A flexible loop and a hydrophobic helical surface ask different things of a binder: the loop has backbone groups that need hydrogen-bond partners, while the helices have nonpolar side chains that need a close-fitting cover. The target, a bacterial protein described simply as a cytoplasmic protein, presents both at one site. Everything said here about contacts and binding comes from computed structure predictions, not from measurement.

Target sequence: MDEFPFDPQLLKELVTTPMPYGKYAGHVIADIPEHYLMWMAREGMPKGKLGQLLGLMYEIRLNGLEPLLKPLR

Starting nanobody: EVQLVESGGGLVQPGRSLTLSCAASGFKLGLYVVGWYRQAPGKQRELVAAIFLEQPNYADSVKGRFTISRDNAKNSIYLQMNSLRPEDTALYYCAKVKNPFSRTFSRSTVGYWGQGTQVTVSS

Predicted complex (target, then binder):
């Protein structure tokens, strides 16, 4: 075994999963603005899968890496 | 400056457990594939385990015995090694791929290595 492959499923979910509630309900998580993600991070991210996706999207925006999501849209 | 610092190696008896740690600095773990290689004397470095986001992957020889995890708040990864065997004896290296969102962990995609921590499994 010379390599481990990884499934980009969580990244695909950022561009396909709608926010279920709040100001950006119905918007895909990858389109939620950084300021809203920052506010959510201060208040505490939701538990479970939704919080995982929101936290990941916040990290992507903090690092200026949104363009790497483009091939997955 | 990217740095990876391993710790937790040692001498243990067969069947025992050991936890390795890797503290990362100069980058945030959550966006990269990170993991562990090992090198036994006279052998090439071989894959042990790696993690991307929350998806782990393991070499067949350690599957079911080793568990990789990460703690993004501490910017660290861990390798829990259970049921250790003499063939697990090696220098264990923490490793990080060069590019964010790289979808493979391999010698060609790894860009950064730690100095290694020795694990010796012997009676």
């Amino acid at each position: 075994m010379d390599e481990f492959p990884f499934d980009p499923q969580l990244l695909k979910e950022l561009v396909t999963t709608p926010m279920p509630y709040g100001k950006y309900a119905g918007h895909v998580i990858a389109d939620i603005p950084e300021h809203y993600l920052m506010w959510m991070a201060r208040e505490g991210m939701p538990k479970g899968k939704l919080g995982q996706l929101l936290g990941l999207m916040y990290e992507i925006r903090l690092n200026g890496l949104e363009p790497l999501l483009k091939p997955l849209r | 400056e990217v740095q990876l610092v391993e710790s937790g190696g040692g001498l243990v008896q067969p069947g025992r457990s050991l936890t390795l740690s890797c503290a990362a600095s100069g980058f945030k773990l959550g966006l990269y594939v990170v993991g562990w290689y090992r090198q036994a004397p006279g052998k090439q470095r071989e894959l042990v385990a790696a993690i991307f986001l929350e998806q782990p992957n393991y070499a067949d020889s350690v599957k079911g015995r080793f568990t990789i995890s990460r703690d993004n708040a501490k910017n660290s990864i861990y390798l829990q090694m259970n049921s250790l065997r003499p063939e697990d004896t090696a220098l264990y290296y923490c490793a990080k791929v060069k590019n964010p969102f790289s979808r493979t962990f391999s010698r060609s995609t790894v860009g950064y290595w730690g100095q290694g921590t020795q694990v010796t499994v012997s009676s």

Numbering is sequential along each chain, and residues belong to the binder unless marked as the target's. In the starting design, which is the first lead, the binding loops CDR2 and CDR3 hold the N-terminal loop around target Phe4 and Phe6, helped by framework Leu47. Leu31, Leu53, Pro100 and Phe101 rest against the target's helices.

Swapped into the current lead, the Phe105→His and Ser106→Phe changes are predicted to impair binding severely. Phe105 pairs its backbone with target Phe4 and packs against that residue, while Ser106 touches target Glu3. The mutant has no reliably modelled pose, so the more polar ring and the added bulk are both suspects.

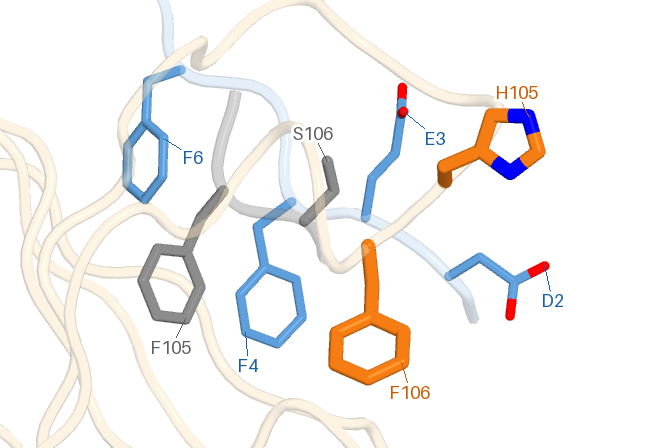
Phe105→His and Ser106→Phe, overlaid on the earlier pose near target Glu3 and Phe4, with old side chains gray, new ones orange and target residues blue. Dashes in these pictures mark polar contacts in a single prediction; some don't hold up in repeat predictions, and the text doesn't count them.

The predicted grip of the Ala50→Lys, Asn57→Tyr mutant loosens greatly. Both original CDR2 residues lie against target Phe4 and Phe6, and Asn57 hydrogen-bonds to the backbone of target Pro5. No dependable pose emerges; a long, charged lysine and a bulky tyrosine plausibly crowd this aromatic patch.

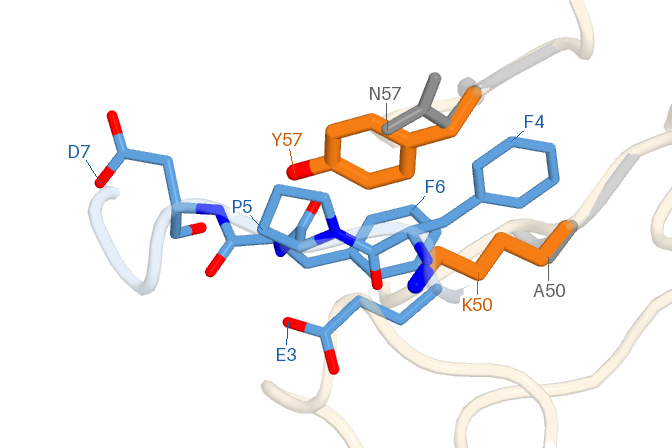
Ala50→Lys and Asn57→Tyr, overlaid on the earlier pose beside target Phe4, Pro5 and Phe6.

Following Ile51→Tyr and Asn57→Phe, the complex shows much weaker predicted binding. Ile51 only grazes target Phe6, whereas Asn57 makes a hydrogen bond that a phenylalanine side chain cannot. The pose is again uncertain. A large ring at position 57 is common to this mutant and the previous one, although neither isolates it.

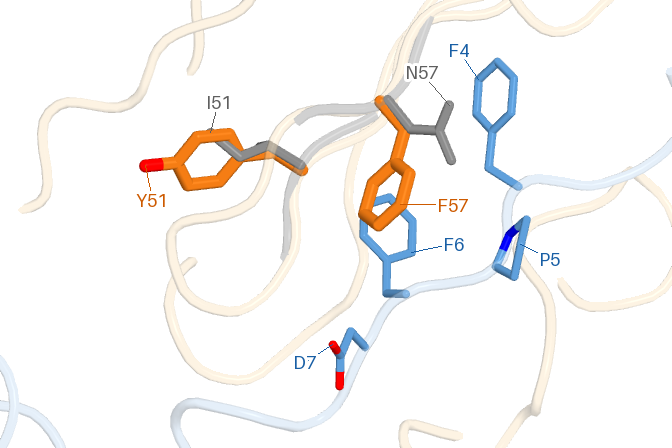
Ile51→Tyr and Asn57→Phe, overlaid on the earlier pose along target Phe4 to Asp7.

Phe52→Lys, Arg103→Leu and Thr104→Met on the target: a predicted impairment. Phe52 packs against target Phe6, Arg103 pairs backbones with that same residue, and Thr104 skims the target loop. The new contacts cannot be assigned with confidence, but placing a charge where aromatic rings meet may be costly.

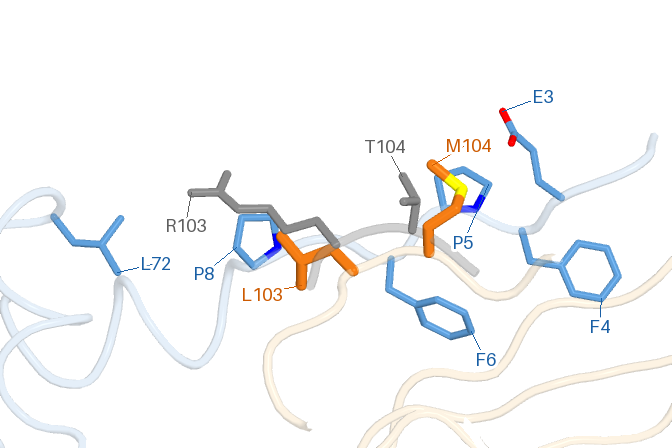
Arg103→Leu and Thr104→Met near target Glu3, Phe6 and Pro8.

Swapped into the current lead, the Arg103→Leu and Thr104→Val changes boost predicted binding. Leu103 keeps the backbone bond to target Phe6 and the contact with target Pro8, and now packs against that phenylalanine too. Val104 settles against target Glu3, while Leu53 loses target Leu11. Fuller nonpolar cover of the loop may explain the gain, which also suggests that Lys52 or Met104 hurts the previous mutant. Both changes are carried forward.

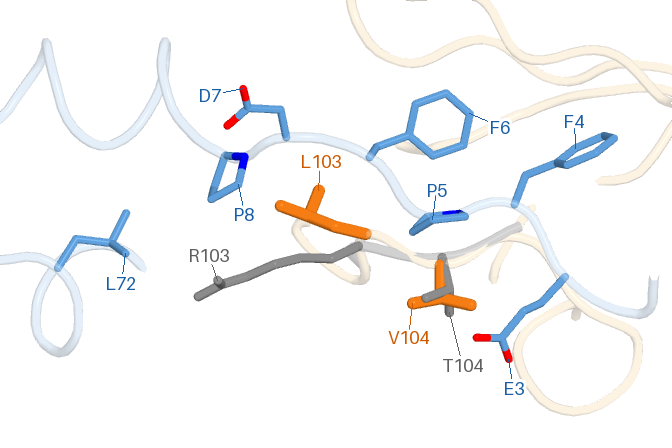
Arg103→Leu and Thr104→Val along target Glu3 to Pro8.

The modelled grip of the Pro100→Ile, Leu103→Arg mutant loosens. Restoring arginine preserves the backbone bond but gives up the packing against target Phe6. Pro100 touches target Leu65 and Leu68, whereas isoleucine reaches only the former, and Phe101 slips from target Leu11. Either change could contribute.

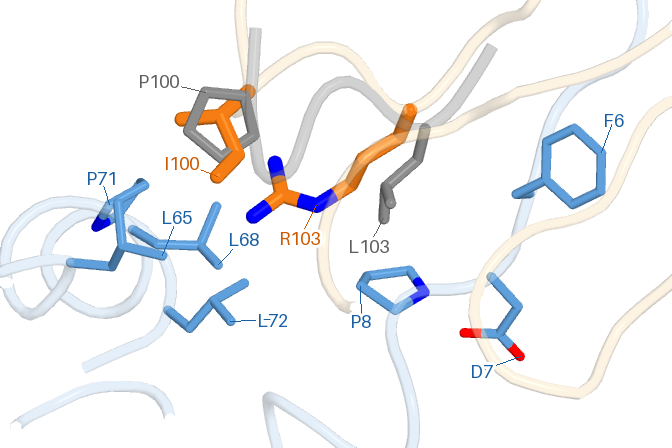
Pro100→Ile and Leu103→Arg with target Phe6, Pro8, Leu65 and Leu68.

Following Leu31→Arg and Leu103→Asn, computed binding is sharply impaired. In the lead, Leu31 of CDR1 lies against target Asn63 and Leu65, and Leu103 against target Phe6 and Pro8. The mutant cannot be placed reliably, perhaps because polar groups replace hydrocarbon at both parts of the site.

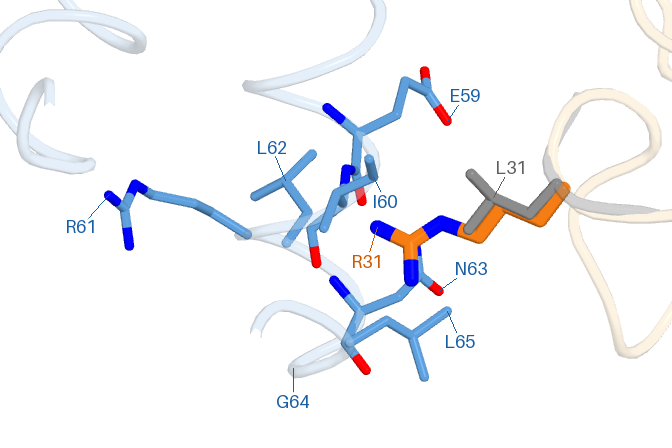
Leu31→Arg, overlaid on the earlier pose near target Glu59, Asn63 and Leu65.

Asn57→His and Ala59→Asp on the target: a predicted wash. Histidine reproduces asparagine's packing against target Phe4 and Phe6 and its bond to the backbone of target Pro5, so a compact polar ring appears acceptable here. Position 59 stays at the fringe of the interface. Neither change is kept.

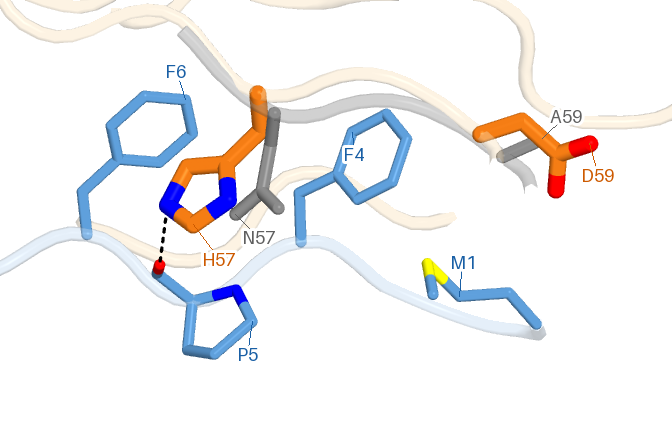
Asn57→His and Ala59→Asp with target Met1, Phe4, Pro5 and Phe6.

Swapped into the current lead, Leu103→Val and Phe105→Arg are expected to weaken binding greatly. The original residues pair backbones with target Phe6 and Phe4, respectively. No trustworthy pose results; a shorter side chain at one position and a charge at the other may undermine that pairing.

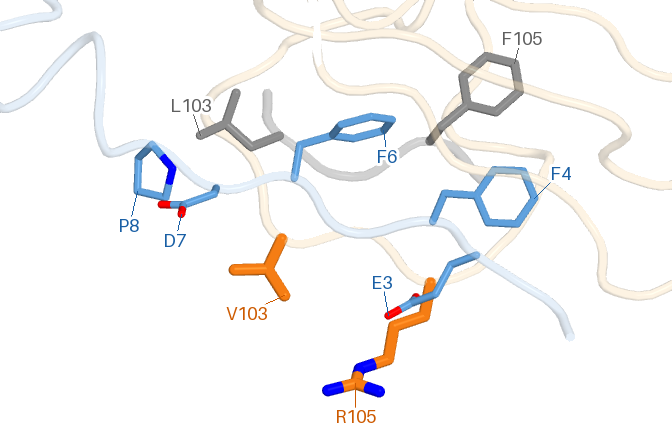
Leu103→Val and Phe105→Arg, overlaid on the earlier pose beside target Phe4, Phe6 and Pro8.

The predicted grip of the Phe105→His mutant loosens drastically. This change alone leaves the complex without a credible pose. Histidine has the same backbone groups to offer target Phe4, so the larger, less polar phenyl ring is probably what matters.

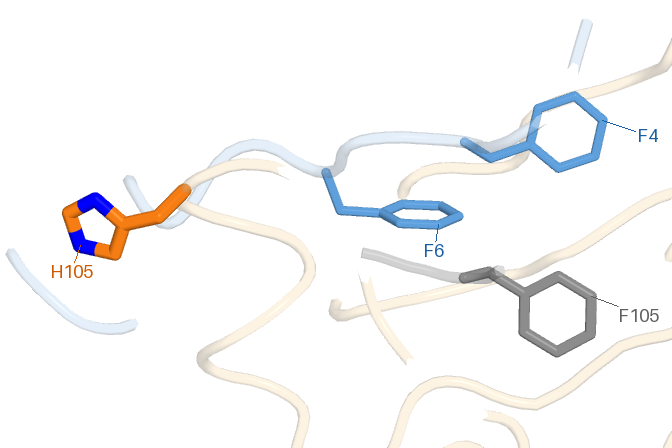
Phe105→His, overlaid on the earlier pose next to target Phe4 and Phe6.

Following Phe101→Leu, the complex shows improved predicted binding. The phenylalanine in CDR3 touches target Leu11, Ile60, Leu68 and Leu69, and leucine retains all but the last. Nearby, Leu31 trades target Leu65 for Glu59, and Phe52 and Pro100 shed some packing. The contacts do not explain the gain, though a smaller aliphatic group may fit the helices more easily. This mutant becomes the current lead.

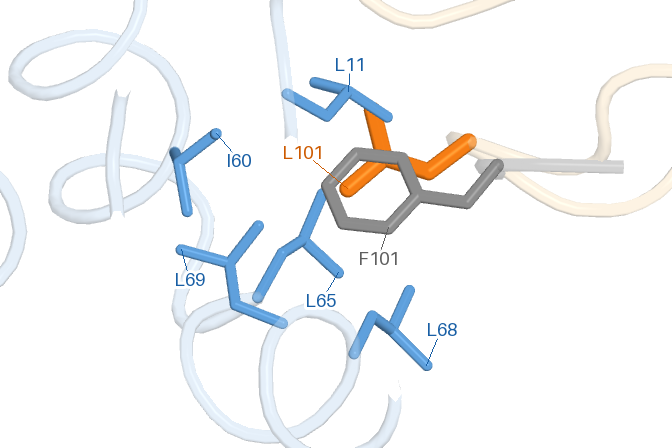
Phe101→Leu among target Leu11, Ile60, Leu68 and Leu69.

Pro100→Ile on the target: a large predicted impairment. Isoleucine touches target Leu65 just as proline does, but neighboring Leu101 loses target Leu11 and Ile60. Proline restricts its own backbone, and in this pose that stiffness may aim Leu101 at the helices.

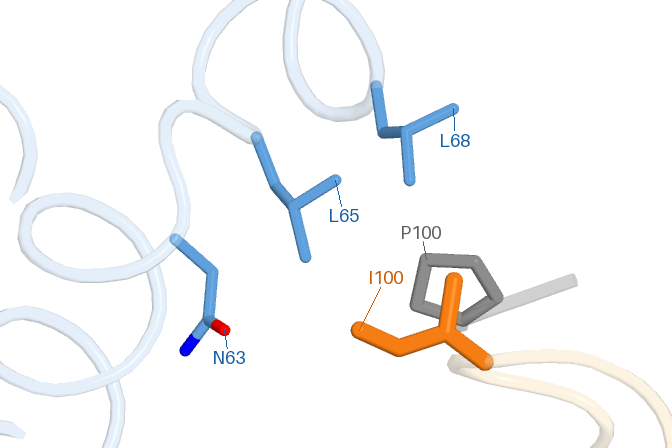
Pro100→Ile near target Asn63, Leu65 and Leu68.

Swapped into the current lead, the Phe52→Trp and Phe105→Ser changes severely impair modelled binding. The two phenylalanines cover target Phe6 and Phe4, respectively, and the mutant has no dependable pose. Removing the ring at 105 is a likely cause, given the histidine result; the effect of tryptophan cannot be separated.

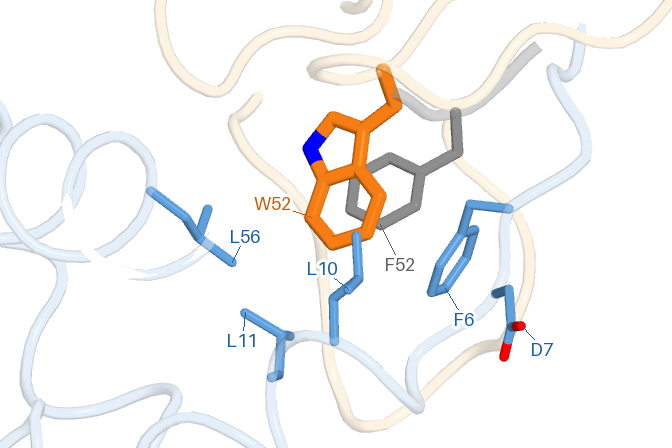
Phe52→Trp with target Phe6, Leu10 and Leu11.

The computed grip of the Val34→Ala, Arg107→Leu mutant loosens. Neither position, in CDR1 and CDR3 respectively, makes lasting contact with the target before or after. Leu103 does lose its packing against target Phe6, which suggests an indirect effect on loop shape.

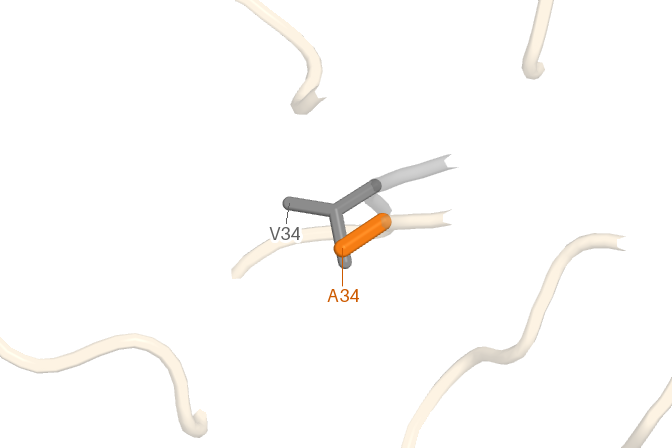
Val34→Ala, with no target residue close enough to draw.

Following Val97→Thr and Arg107→Leu, predicted binding is essentially unchanged. Both CDR3 positions remain off the interface. Leu103 again loses packing against target Phe6, perhaps offset as Ala50 gains target Phe4 and Phe52 gains target Leu11. The current lead stands.

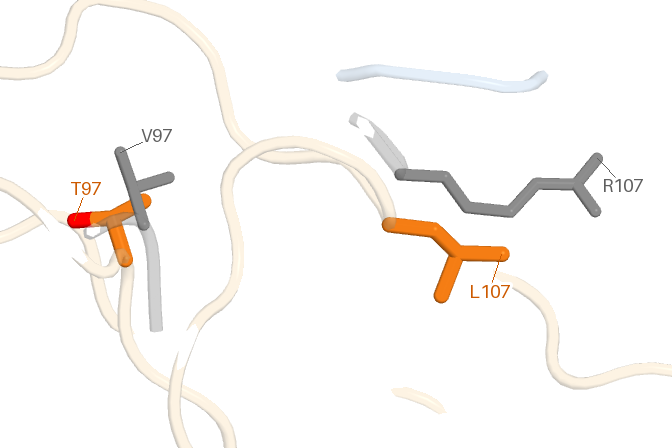
Val97→Thr and Arg107→Leu, with no target residue within drawing range.

Pro100→Ile, Ser102→Gln and Arg107→Leu on the target: an expected impairment. Ile100 keeps target Leu65 and adds target Asn63, but Leu31 loses that asparagine and Leu101 loses target Ile60. Positions 102 and 107 stay free of the target. The disturbance at Leu101 resembles that caused by Ile100 alone.

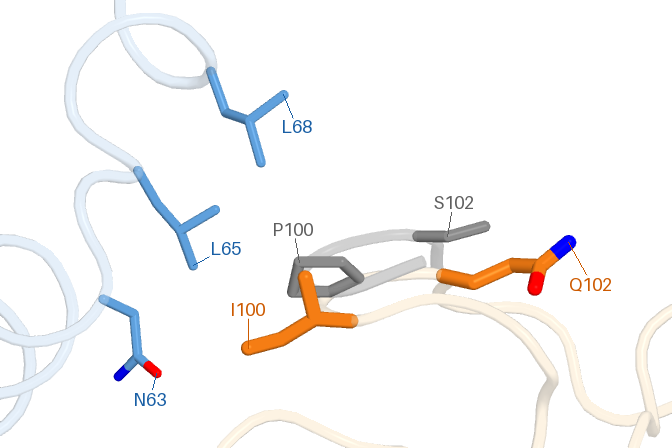
Pro100→Ile and Ser102→Gln near target Asn63, Leu65 and Leu68.

Swapped into the current lead, the Val34→Ala, Glu54→Ser and Ser102→Gln changes boost predicted binding. Glu54 in CDR2 only brushes target Gln52, and none of the new residues holds the target steadily. Elsewhere, Lys28 gains hydrogen bonds to the backbone of target Asn63 and Gly64, Leu31 moves from target Glu59 and Asn63 to Leu65, and Pro100 leaves that leucine. The binder seems to reseat itself on the helices, though no single change can be credited. All three are carried forward.

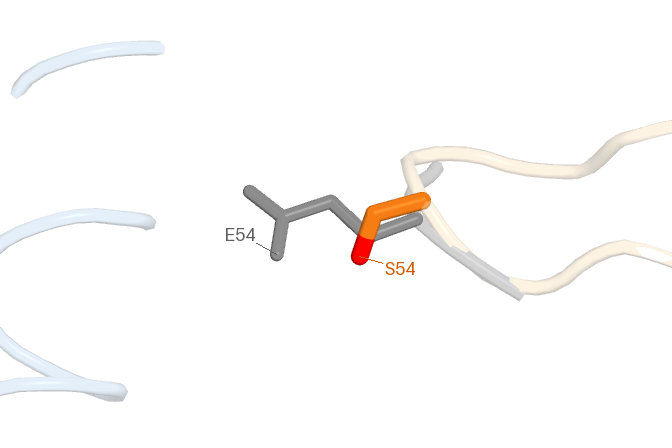
Glu54→Ser, with the old binder overlaid on the new pose and no target residue near enough to draw.

The modelled grip of the Leu101→Phe, Phe105→Leu mutant loosens. Leu101 now lies against target Leu68 and Pro71, and phenylalanine keeps only the proline. Leu105 retains the backbone bond to target Phe4 but not the packing. Both losses agree with the earlier single changes at these positions.

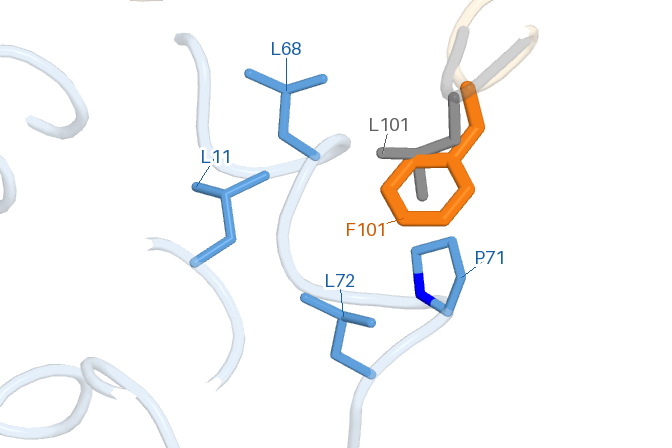
Leu101→Phe with target Leu68, Pro71 and Leu72.

Following Val97→Thr and Pro100→Ile, the complex shows improved predicted binding. Position 97 stays off the target. Pro100 has no steady partner in this lead, whereas Ile100 reaches target Pro67; Lys28 gives up its bond to target Gly64. Isoleucine features in three earlier losses, so the reseated interface may be what now accommodates it, although Thr97 could also contribute. Both changes are kept.

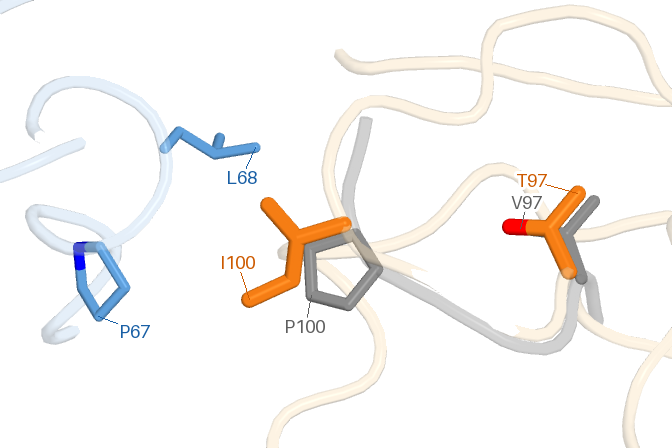
Val97→Thr and Pro100→Ile with target Pro67 and Leu68.

This mutant is the best design overall and is predicted to bind far better than the start, with a confidently modelled interface. It carries Val34→Ala, Glu54→Ser, Val97→Thr, Pro100→Ile, Phe101→Leu, Ser102→Gln, Arg103→Leu and Thr104→Val.

Final sequence: EVQLVESGGGLVQPGRSLTLSCAASGFKLGLYVAGWYRQAPGKQRELVAAIFLSQPNYADSVKGRFTISRDNAKNSIYLQMNSLRPEDTALYYCAKTKNILQLVFSRSTVGYWGQGTQVTVSS

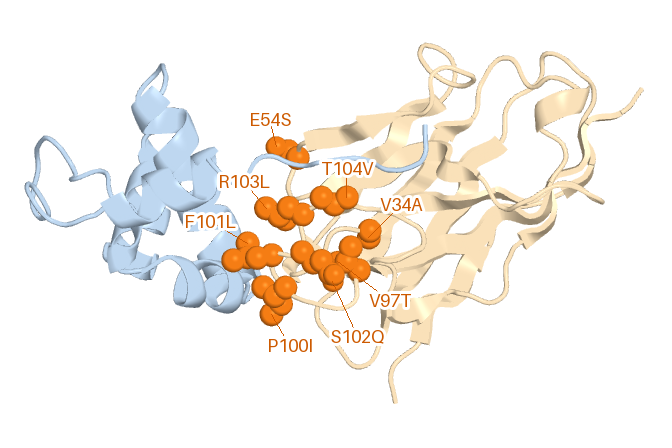
The whole final complex, with the target pale blue, the binder pale orange and side chains that differ from the start as orange spheres.

The predictions favor a binder that hydrogen-bonds to the backbone of the target's N-terminal loop and surrounds it with nonpolar side chains. Positions 103 and 105 pair with target Phe6 and Phe4, and do best as Leu103, alongside Val104, and Phe105, although the final model shows only the backbone bond for the latter. Val33, Leu47, Ala50 and Phe52 supply further packing, and Gln55 bonds to the backbone of target Asp7. Position 57 suits a compact hydrogen-bonding residue, asparagine or histidine.

On the helical surface from target Leu65 to Leu72, the predictions favor aliphatic groups at Leu31 and Leu101, with Lys28 bonding to the target backbone nearby. Position 100 depends on context: proline is preferred while it faces target Leu65, and isoleucine appears suitable once it can reach target Pro67. The changes to avoid are replacement of Phe105 and, on the weaker evidence of combined changes, large aromatic rings at 57, positive charges at 31, 50 or 52, and polar side chains at 103.